The target is the ribosomal subunit interface protein from Alphaproteobacteria, possibly just one domain of it.

Target sequence: MTTPLEISFHGVDKSEALEARIQEKFARLHGHFDRITHARVVVSSPNRTDARAKMFTVKVDIGMPGQPPIVINSEGDYTDVFIALRDTFNAAQRKLDATAGKITNTAKRERARRKPAPNGAA

Starting binder sequence: SLEEALKEIEELLKKLPPDTAKELKKYIEEAIAKGKKGLEKSFKKIREKFPGYKEIVYYIIAILVDMFDN

This is the structural model for those sequences.
């Protein structure tokens, strides 16, 4: 039912729109990579007192069983947090796609009797 | 899809007073017309012109960012 997703803000005011978008992007990612067991998203800005903070960073940390964690940090200077979020999640998806292509071929050859480690909610 | 994104933006605009929605729609159309290269400037302009509607503006910006993904 619930997906283990942590969202943290450092120097960035909480926003329903921002949290909703992070949840939506993670849900789409999790729907594509059902072996994801948890994720952590950290949104940061060094100018925490300015609602119009000029630079944002986004970190996405994704855990899966039997694999090293995927960690993506936004690269570059972002003046819009949604652009940083998009680019960081796109990079995470590309890294997962590359890893999943190798793993998916192997998993198709193995018997599926191995446990699905179920967050069964999609 | 582009159609779903535009429908979602229209639903958000309905939450605003009619005159405000009409004005914000104009800025959104200008942002779409400027395209990918102008996004940060367009978004700054929208945030500055509609400061009383921060969350609706954020929802719209999030949609626009993903519309120009690719």
């Amino acid at each position: 039912m619930t997906t283990p997703l942590e969202i943290s803000f450092h120097g960035v005011d909480k926003s329903e729109a921002l949290e909703a978008r992070i949840q939506e992007k993670f849900a789409r990612l999790h729907g594509h990579f059902d072996r994801i067991t948890h994720a952590r998203v950290v949104v940061s800005s060094p100018n925490r007192t300015d609602a119009r903070a000029k630079m944002f960073t986004v970190k996405v940390d994704i855990g899966m069983p039997g694999q090293p964690p995927i960690v993506i940090n936004s690269e570059g200077d972002y003046t819009d947090v949604f652009i940083a979020l998009r680019d960081t999640f796109n990079a995470a998806q590309r890294k997962l796609d590359a890893t999943a292509g190798k793993i998916t071929n192997t998993a198709k050859r193995e018997r599926a009797r191995r446990k699905p480690a179920p967050n069964g909610a999609a | 899809s582009l159609e779903e994104a535009l429908k979602e933006i229209e639903e958000l605009l309905k939450k605003l007073p009619p005159d405000t929605a009409k004005e914000l729609k104009k800025y959104i159309e200008e942002a779409i017309a400027k395209g990918k290269k102008g996004l940060e400037k367009s978004f700054k302009k929208i945030r500055e012109k509609f400061p009383g509607y921060k969350e609706i503006v954020y929802y719209i910006i999030a949609i626009l960012v993903d519309m120009f993904d690719n």

All structures and binding changes here were predicted by a computer model, and none was measured in the lab.

The first mutant, E40A/E48Y/E55F/D69N, was predicted to impair binding severely. In the starting binder, E55 on helix 4 hydrogen-bonded to target S15 and the backbone of E16 and A17, while E40 on helix 3 hydrogen-bonded to target T79. Phenylalanine and alanine side chains cannot make such bonds, which may be why the model could not place this mutant reliably. The starting sequence remained the working design.

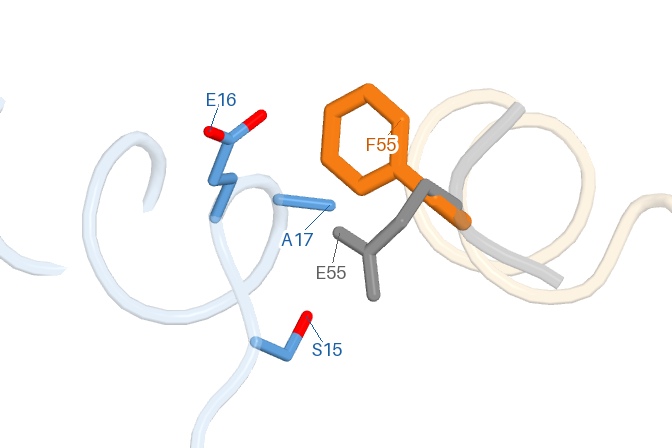
E55F, overlaid on the earlier pose near target S15, E16 and A17, with the old side chain gray, the new one orange and the target's residues blue. These views use one predicted model apiece and draw its polar contacts as dashes; some don't hold up in repeat predictions, and the text doesn't count them.

With L39P/E40D/F43K/D66T, computed binding fell sharply, and no dependable complex emerged. Binder D66, on helix 4, had formed salt bridges with target R21 and K25, which neutral threonine cannot do. On helix 3, lysine replaced the F43 ring that had rested against target I83, and proline may have distorted the helix.

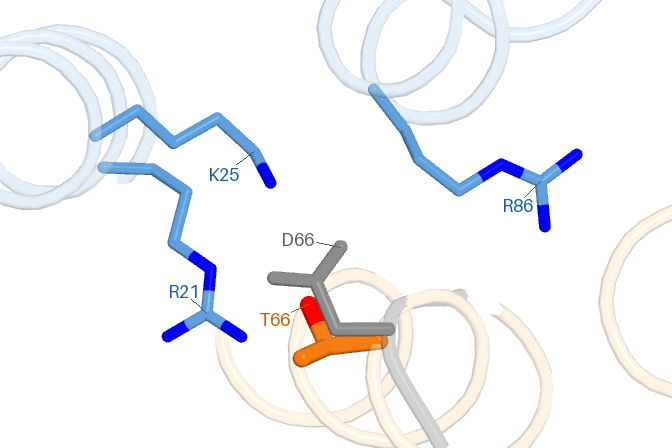
D66T, overlaid on the earlier pose near target R21, K25 and R86.

The modelled interface deteriorated badly with I63Y/D69M. Binder I63 had only grazed target R21, and tyrosine made no lasting contact. In the binder's terminal loop, M69 lay against target I83 and R86 and bonded to R86 through its backbone, but lacked the hydrogen bond from D69 to target N90. Binder V65 also lost its backbone bond to R86. The added greasy contact apparently did not compensate.

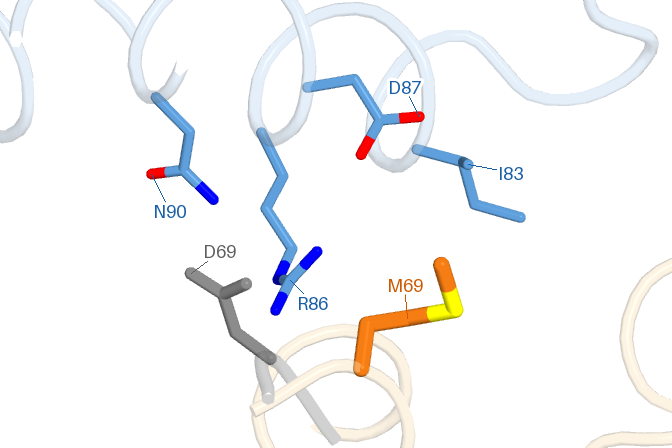
D69M beside target I83, R86, D87 and N90.

F43M/E55Q was far less likely to bind, by the model. The chemistry changed only modestly, yet the binder had no well-defined position. Methionine offers target I83 a more flexible partner than phenylalanine, and glutamine keeps glutamate's shape without its charge. That charge may matter, since target E16 and A17 begin a helix, where exposed backbone NH groups welcome a carboxylate.

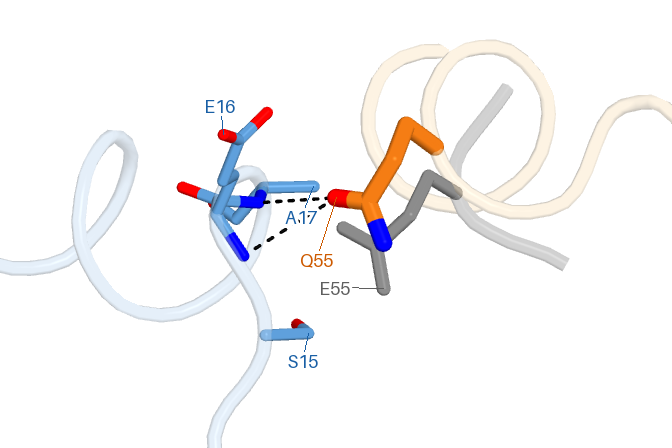
E55Q beside target S15, E16 and A17.

L2Y/A62G/I63T/D69N was predicted to be harmless, leaving binding about level. On helix 4, glycine gave up most of A62's contact with target R21 and F82, while T63 and the backbone of binder Y59 gained hydrogen bonds to R21. Binder V65 lost its backbone bond to target R86, N69 preserved the aspartate's contacts, and position 2 stayed off the interface. Gains and losses may have cancelled, and the mutations were not kept.

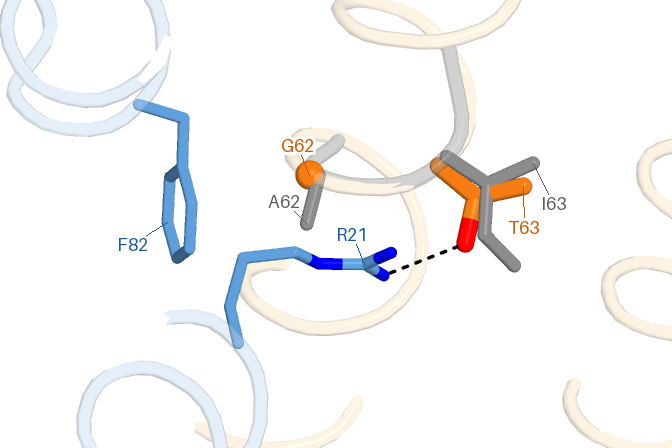
A62G/I63T beside target R21 and F82.

Computed binding dropped steeply for L39D/F43Q/R47K/E55R, which the model could not dock with any certainty. Binder positions 39 and 43 became polar beside hydrophobic target I83, and R55 brought positive charge near the acid-friendly start of the target helix. Lysine could in principle have preserved the salt bridge from binder R47 to target D80, but its own effect could not be separated.

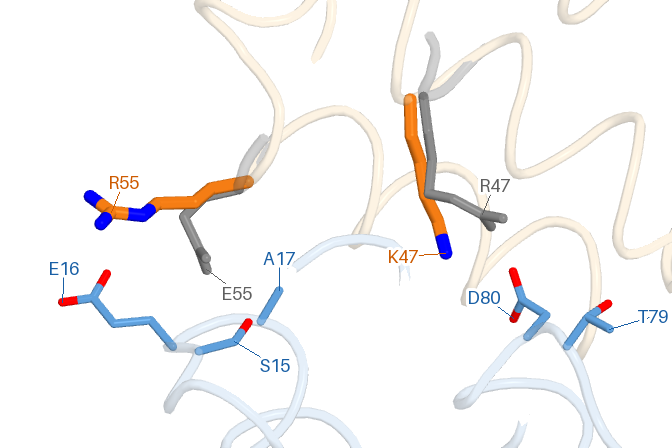
E55R/R47K, overlaid on the earlier pose near target S15, E16, A17, T79 and D80.

E8K/K54R/A62G/I63T was predicted to improve binding. On helix 4, K54 had only brushed target D13, whereas R54 hydrogen-bonded to the backbone of target K14. As before, G62 made little contact, T63 bonded to target R21, and binder V65 lost its bond to target R86. K8, on helix 1, had no consistent partner. Since A62G/I63T had also appeared in a neutral mutant, the arginine's new bond is a plausible contributor, though it was never tested alone. This became the working design.

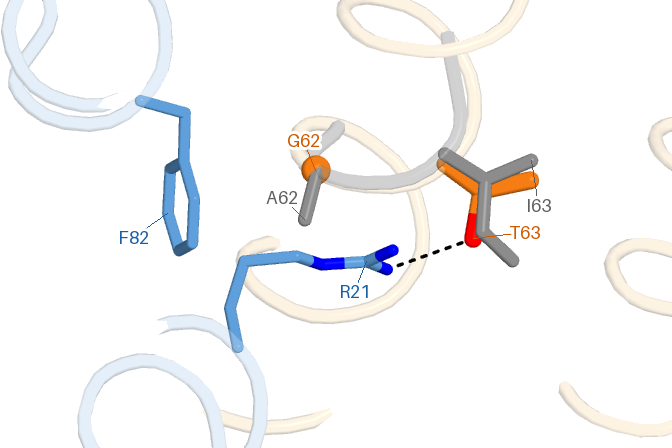
A62G/I63T beside target R21 and F82.

On that background, F43R/Y59K was predicted to be very harmful. Binder F43 had lain against target D80 and I83, and Y59, on helix 4, against target A17. Both rings became flexible, charged chains, probably poor covers for the nonpolar I83 and A17, and no trustworthy binding arrangement remained.

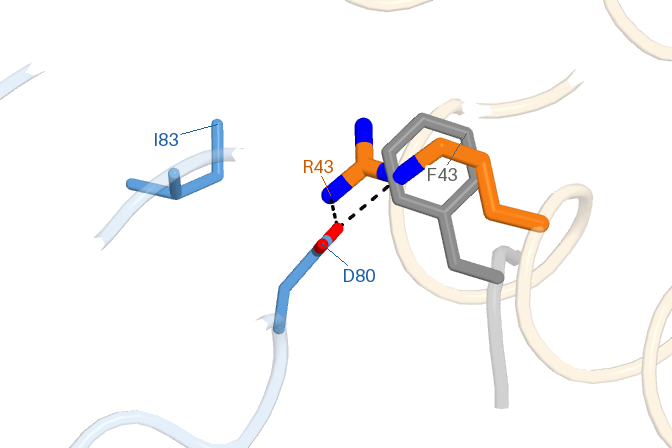
F43R beside target D80 and I83.

E40K/E55R/G62K/D69N sent computed binding far down, leaving the binder's placement uncertain. Besides reversing the charges of binder E40 and E55, it put a long, positive side chain at position 62, close to target R21 and F82. Crowding and repulsion from R21 were both possible.

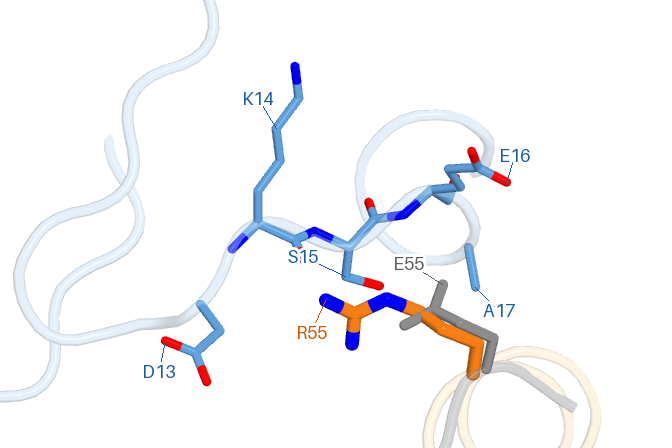
E55R, overlaid on the earlier pose near target residues D13 through A17.

With Y58F/D66R, the modelled interface deteriorated greatly, and no convincing complex formed. Binder Y58, on helix 4, had sat against target S15 and F82, and phenylalanine removed only its hydroxyl. The likelier culprit was D66R, which would turn attraction to target R21 and K25 into repulsion.

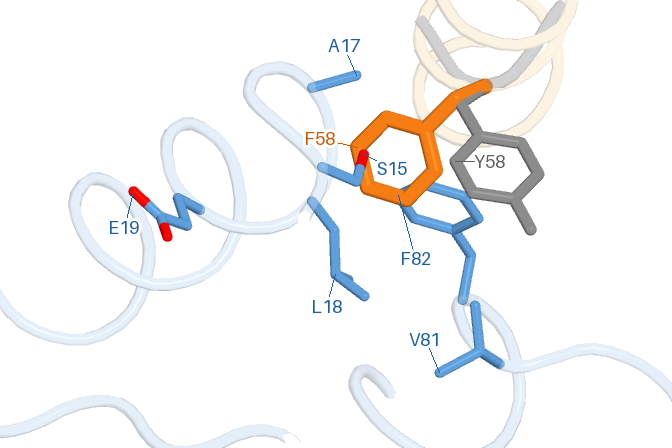
Y58F, overlaid on the earlier pose near target S15, A17, L18 and F82.

E55F/T63H was also much less likely to bind, by the model, which found no settled placement for it. Phenylalanine again removed the group that bonded to target S15, E16 and A17. Bulkier histidine, meanwhile, may have been unable to reproduce the bond from binder T63 to target R21.

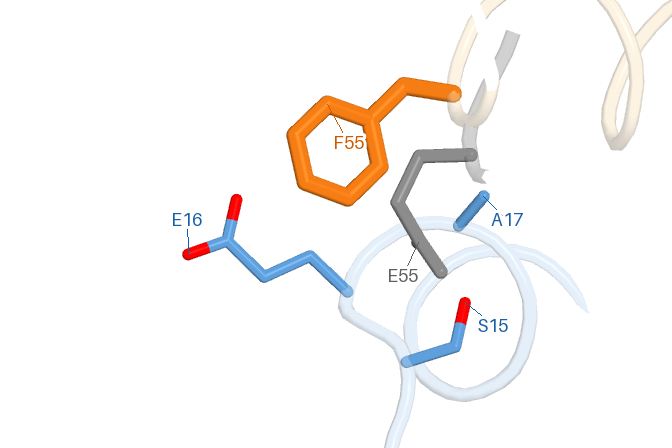
E55F beside target S15, E16 and A17.

E55L/F68V was predicted to impair binding heavily and gave no reliable complex. Binder F68, at the end of helix 4, had no regular target partner at this stage. Suspicion therefore fell on leucine's inability to hydrogen-bond as E55 had, although valine might also have disturbed the binder's own fold.

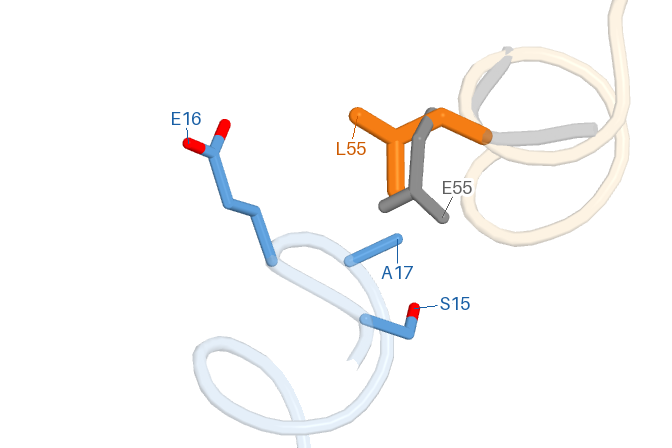
E55L, overlaid on the earlier pose near target S15, E16 and A17.

For E40K/F43Y/E55P/D66E, computed binding plunged, and the docking was again uncertain. Binder E40 and F43 had both touched target I83, which now faced a reversed charge and an added hydroxyl. Proline removed E55's hydrogen-bonding group and may have strained helix 4. E66 kept the charge suited to target R21 and K25, but could not be judged in this company.

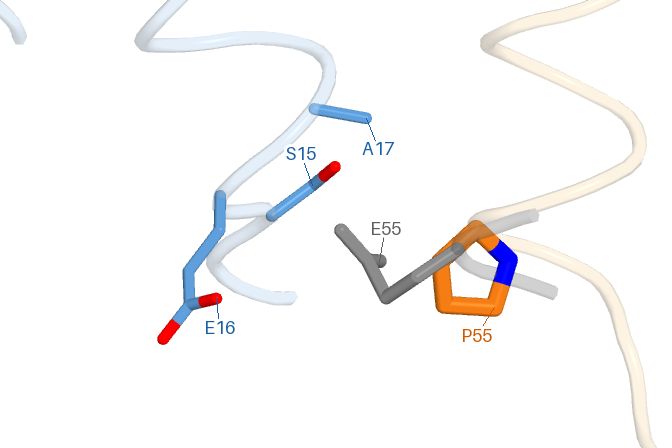
E55P, overlaid on the earlier pose near target S15, E16 and A17.

The modelled interface improved with F43L/R47K, both on helix 3. Leucine kept phenylalanine's contacts with target D80 and I83. Lysine kept the salt bridge to D80, though not the arginine's bond to the backbone of target T79. Binder L39 now settled against I83, and binder V65 regained its backbone bond to target R86. A smaller hydrophobic residue may have allowed a closer fit, but the credit belonged to the pair, which entered the working design.

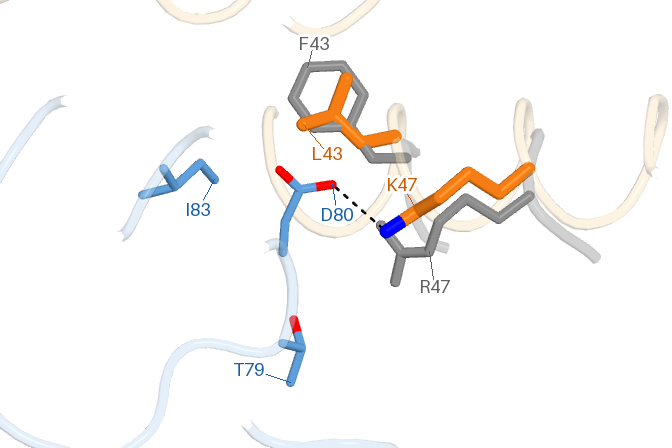
F43L/R47K beside target T79, D80 and I83.

K47R/E55L/Y58M/Y59E was predicted to be strongly harmful. R47 still paired with target D80, and M58 still touched target S15 and F82. However, L55 merely skimmed target A17, with none of the glutamate's hydrogen bonds. E59 retained contact with A17 but lost the tyrosine's contacts with target A20 and R21, and binder R54 lost a bond to the backbone of target D13. The damage appeared to centre on the target helix beginning at E16.

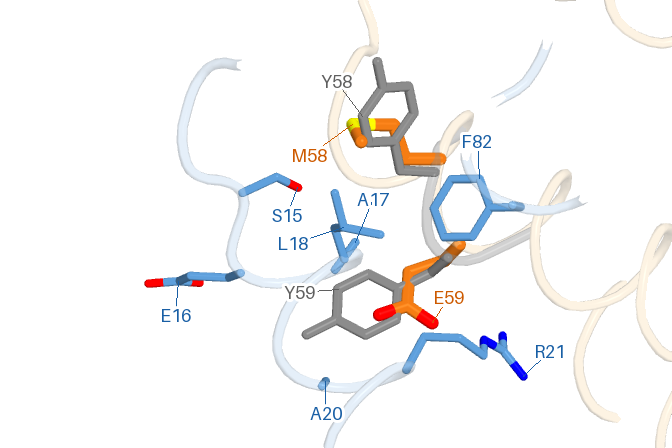
Y59E/Y58M beside target S15, A17, A20, R21 and F82.

Computed binding went down a long way with Y58K/Y59F/D66N/F68L, and the model could not position the binder with confidence. Lysine replaced the ring lying against target F82, and asparagine removed the charge facing target R21 and K25. Either could have been costly. The changes at binder positions 59 and 68 were chemically milder, but their effects remained unknown.

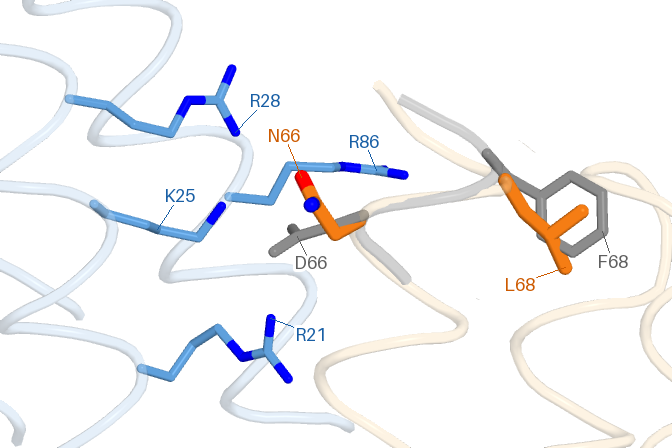
D66N/F68L, overlaid on the earlier pose near target R21, K25, R28 and R86.

K8L/E40R/Y59R/D69L was predicted to weaken binding greatly. Binder K8 had by now formed a salt bridge with target E24, which leucine lost. R40 still touched target I83 but no longer bonded to T79, and R59 touched target A17 without tyrosine's contacts to A20 and R21. L69 behaved like the earlier methionine, contacting target I83 and R86 but losing N90. Binder T63 also released R21. New backbone-mediated bonds to R21 and T79 apparently could not offset these losses.

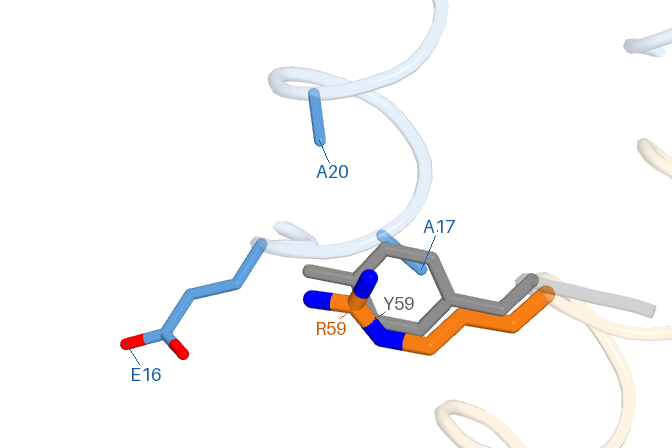
Y59R beside target E16, A17 and A20.

With E55I/Y58W, the modelled interface deteriorated markedly. Tryptophan kept contact with target S15 and F82 and reached V81 as well, but isoleucine only grazed target E16 and A17. Binder Y59 traded its backbone bond to target R21 for a hydrogen bond to E16, and binder R54 let go of target D13. The larger ring seemingly could not replace the glutamate's hydrogen bonds, and may itself have shifted the fit.

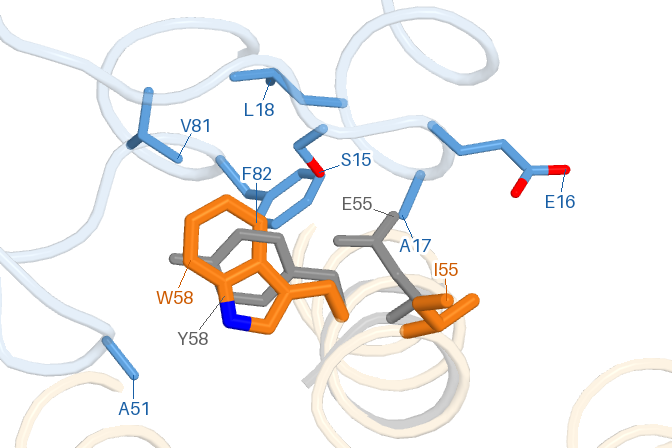
Y58W/E55I beside target S15, E16, A17, V81 and F82.

The best design overall was therefore E8K/F43L/R47K/K54R/A62G/I63T. It was far more likely to bind than the start, by the model, and its interface was predicted with confidence.

Final binder sequence: SLEEALKKIEELLKKLPPDTAKELKKYIEEAIAKGKKGLEKSLKKIKEKFPGYREIVYYIIGTLVDMFDN

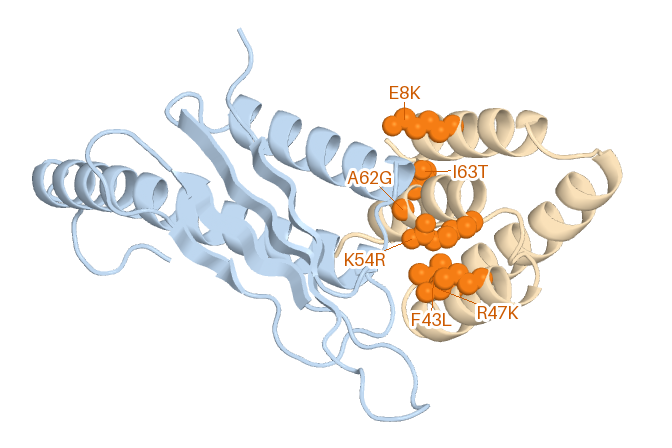
The final complex, with the target pale blue, the binder pale orange and the side chains that differ from the start as orange spheres.

Because mutations always came in groups, the lessons about single positions were inferences. The predictions favored a hydrophobic centre, with binder Y58, I61 and V65 against target F82, and L39, L43 and V65 against target I83. Tyrosine at binder position 59 covered target A17 and A20, and only small residues, alanine or glycine, appeared at position 62 in well-modelled interfaces.

Around that centre, the predictions favored well-placed polar groups. The clearest was binder E55, bonded to target S15 and the backbone of E16 and A17. Every mutant that replaced it had much lower computed binding, even though glutamate sat near the like charge of E16. The same held for replacing binder D66, the partner of target R21 and K25, or binder E40, near target T79. The favored design also offered K47 to target D80, R54 to the backbone of target D13 and K14, T63 to target R21, and K8 to target E24. At binder position 69, aspartate or asparagine maintained the bond to target N90.

The predictions argued against charged or polar replacements for the hydrophobic residues at binder positions 39, 43, 58 and 59, against positive charge at 55, 62 and 66, and against trading the hydrogen bonds at 55 and 69 for greasy side chains.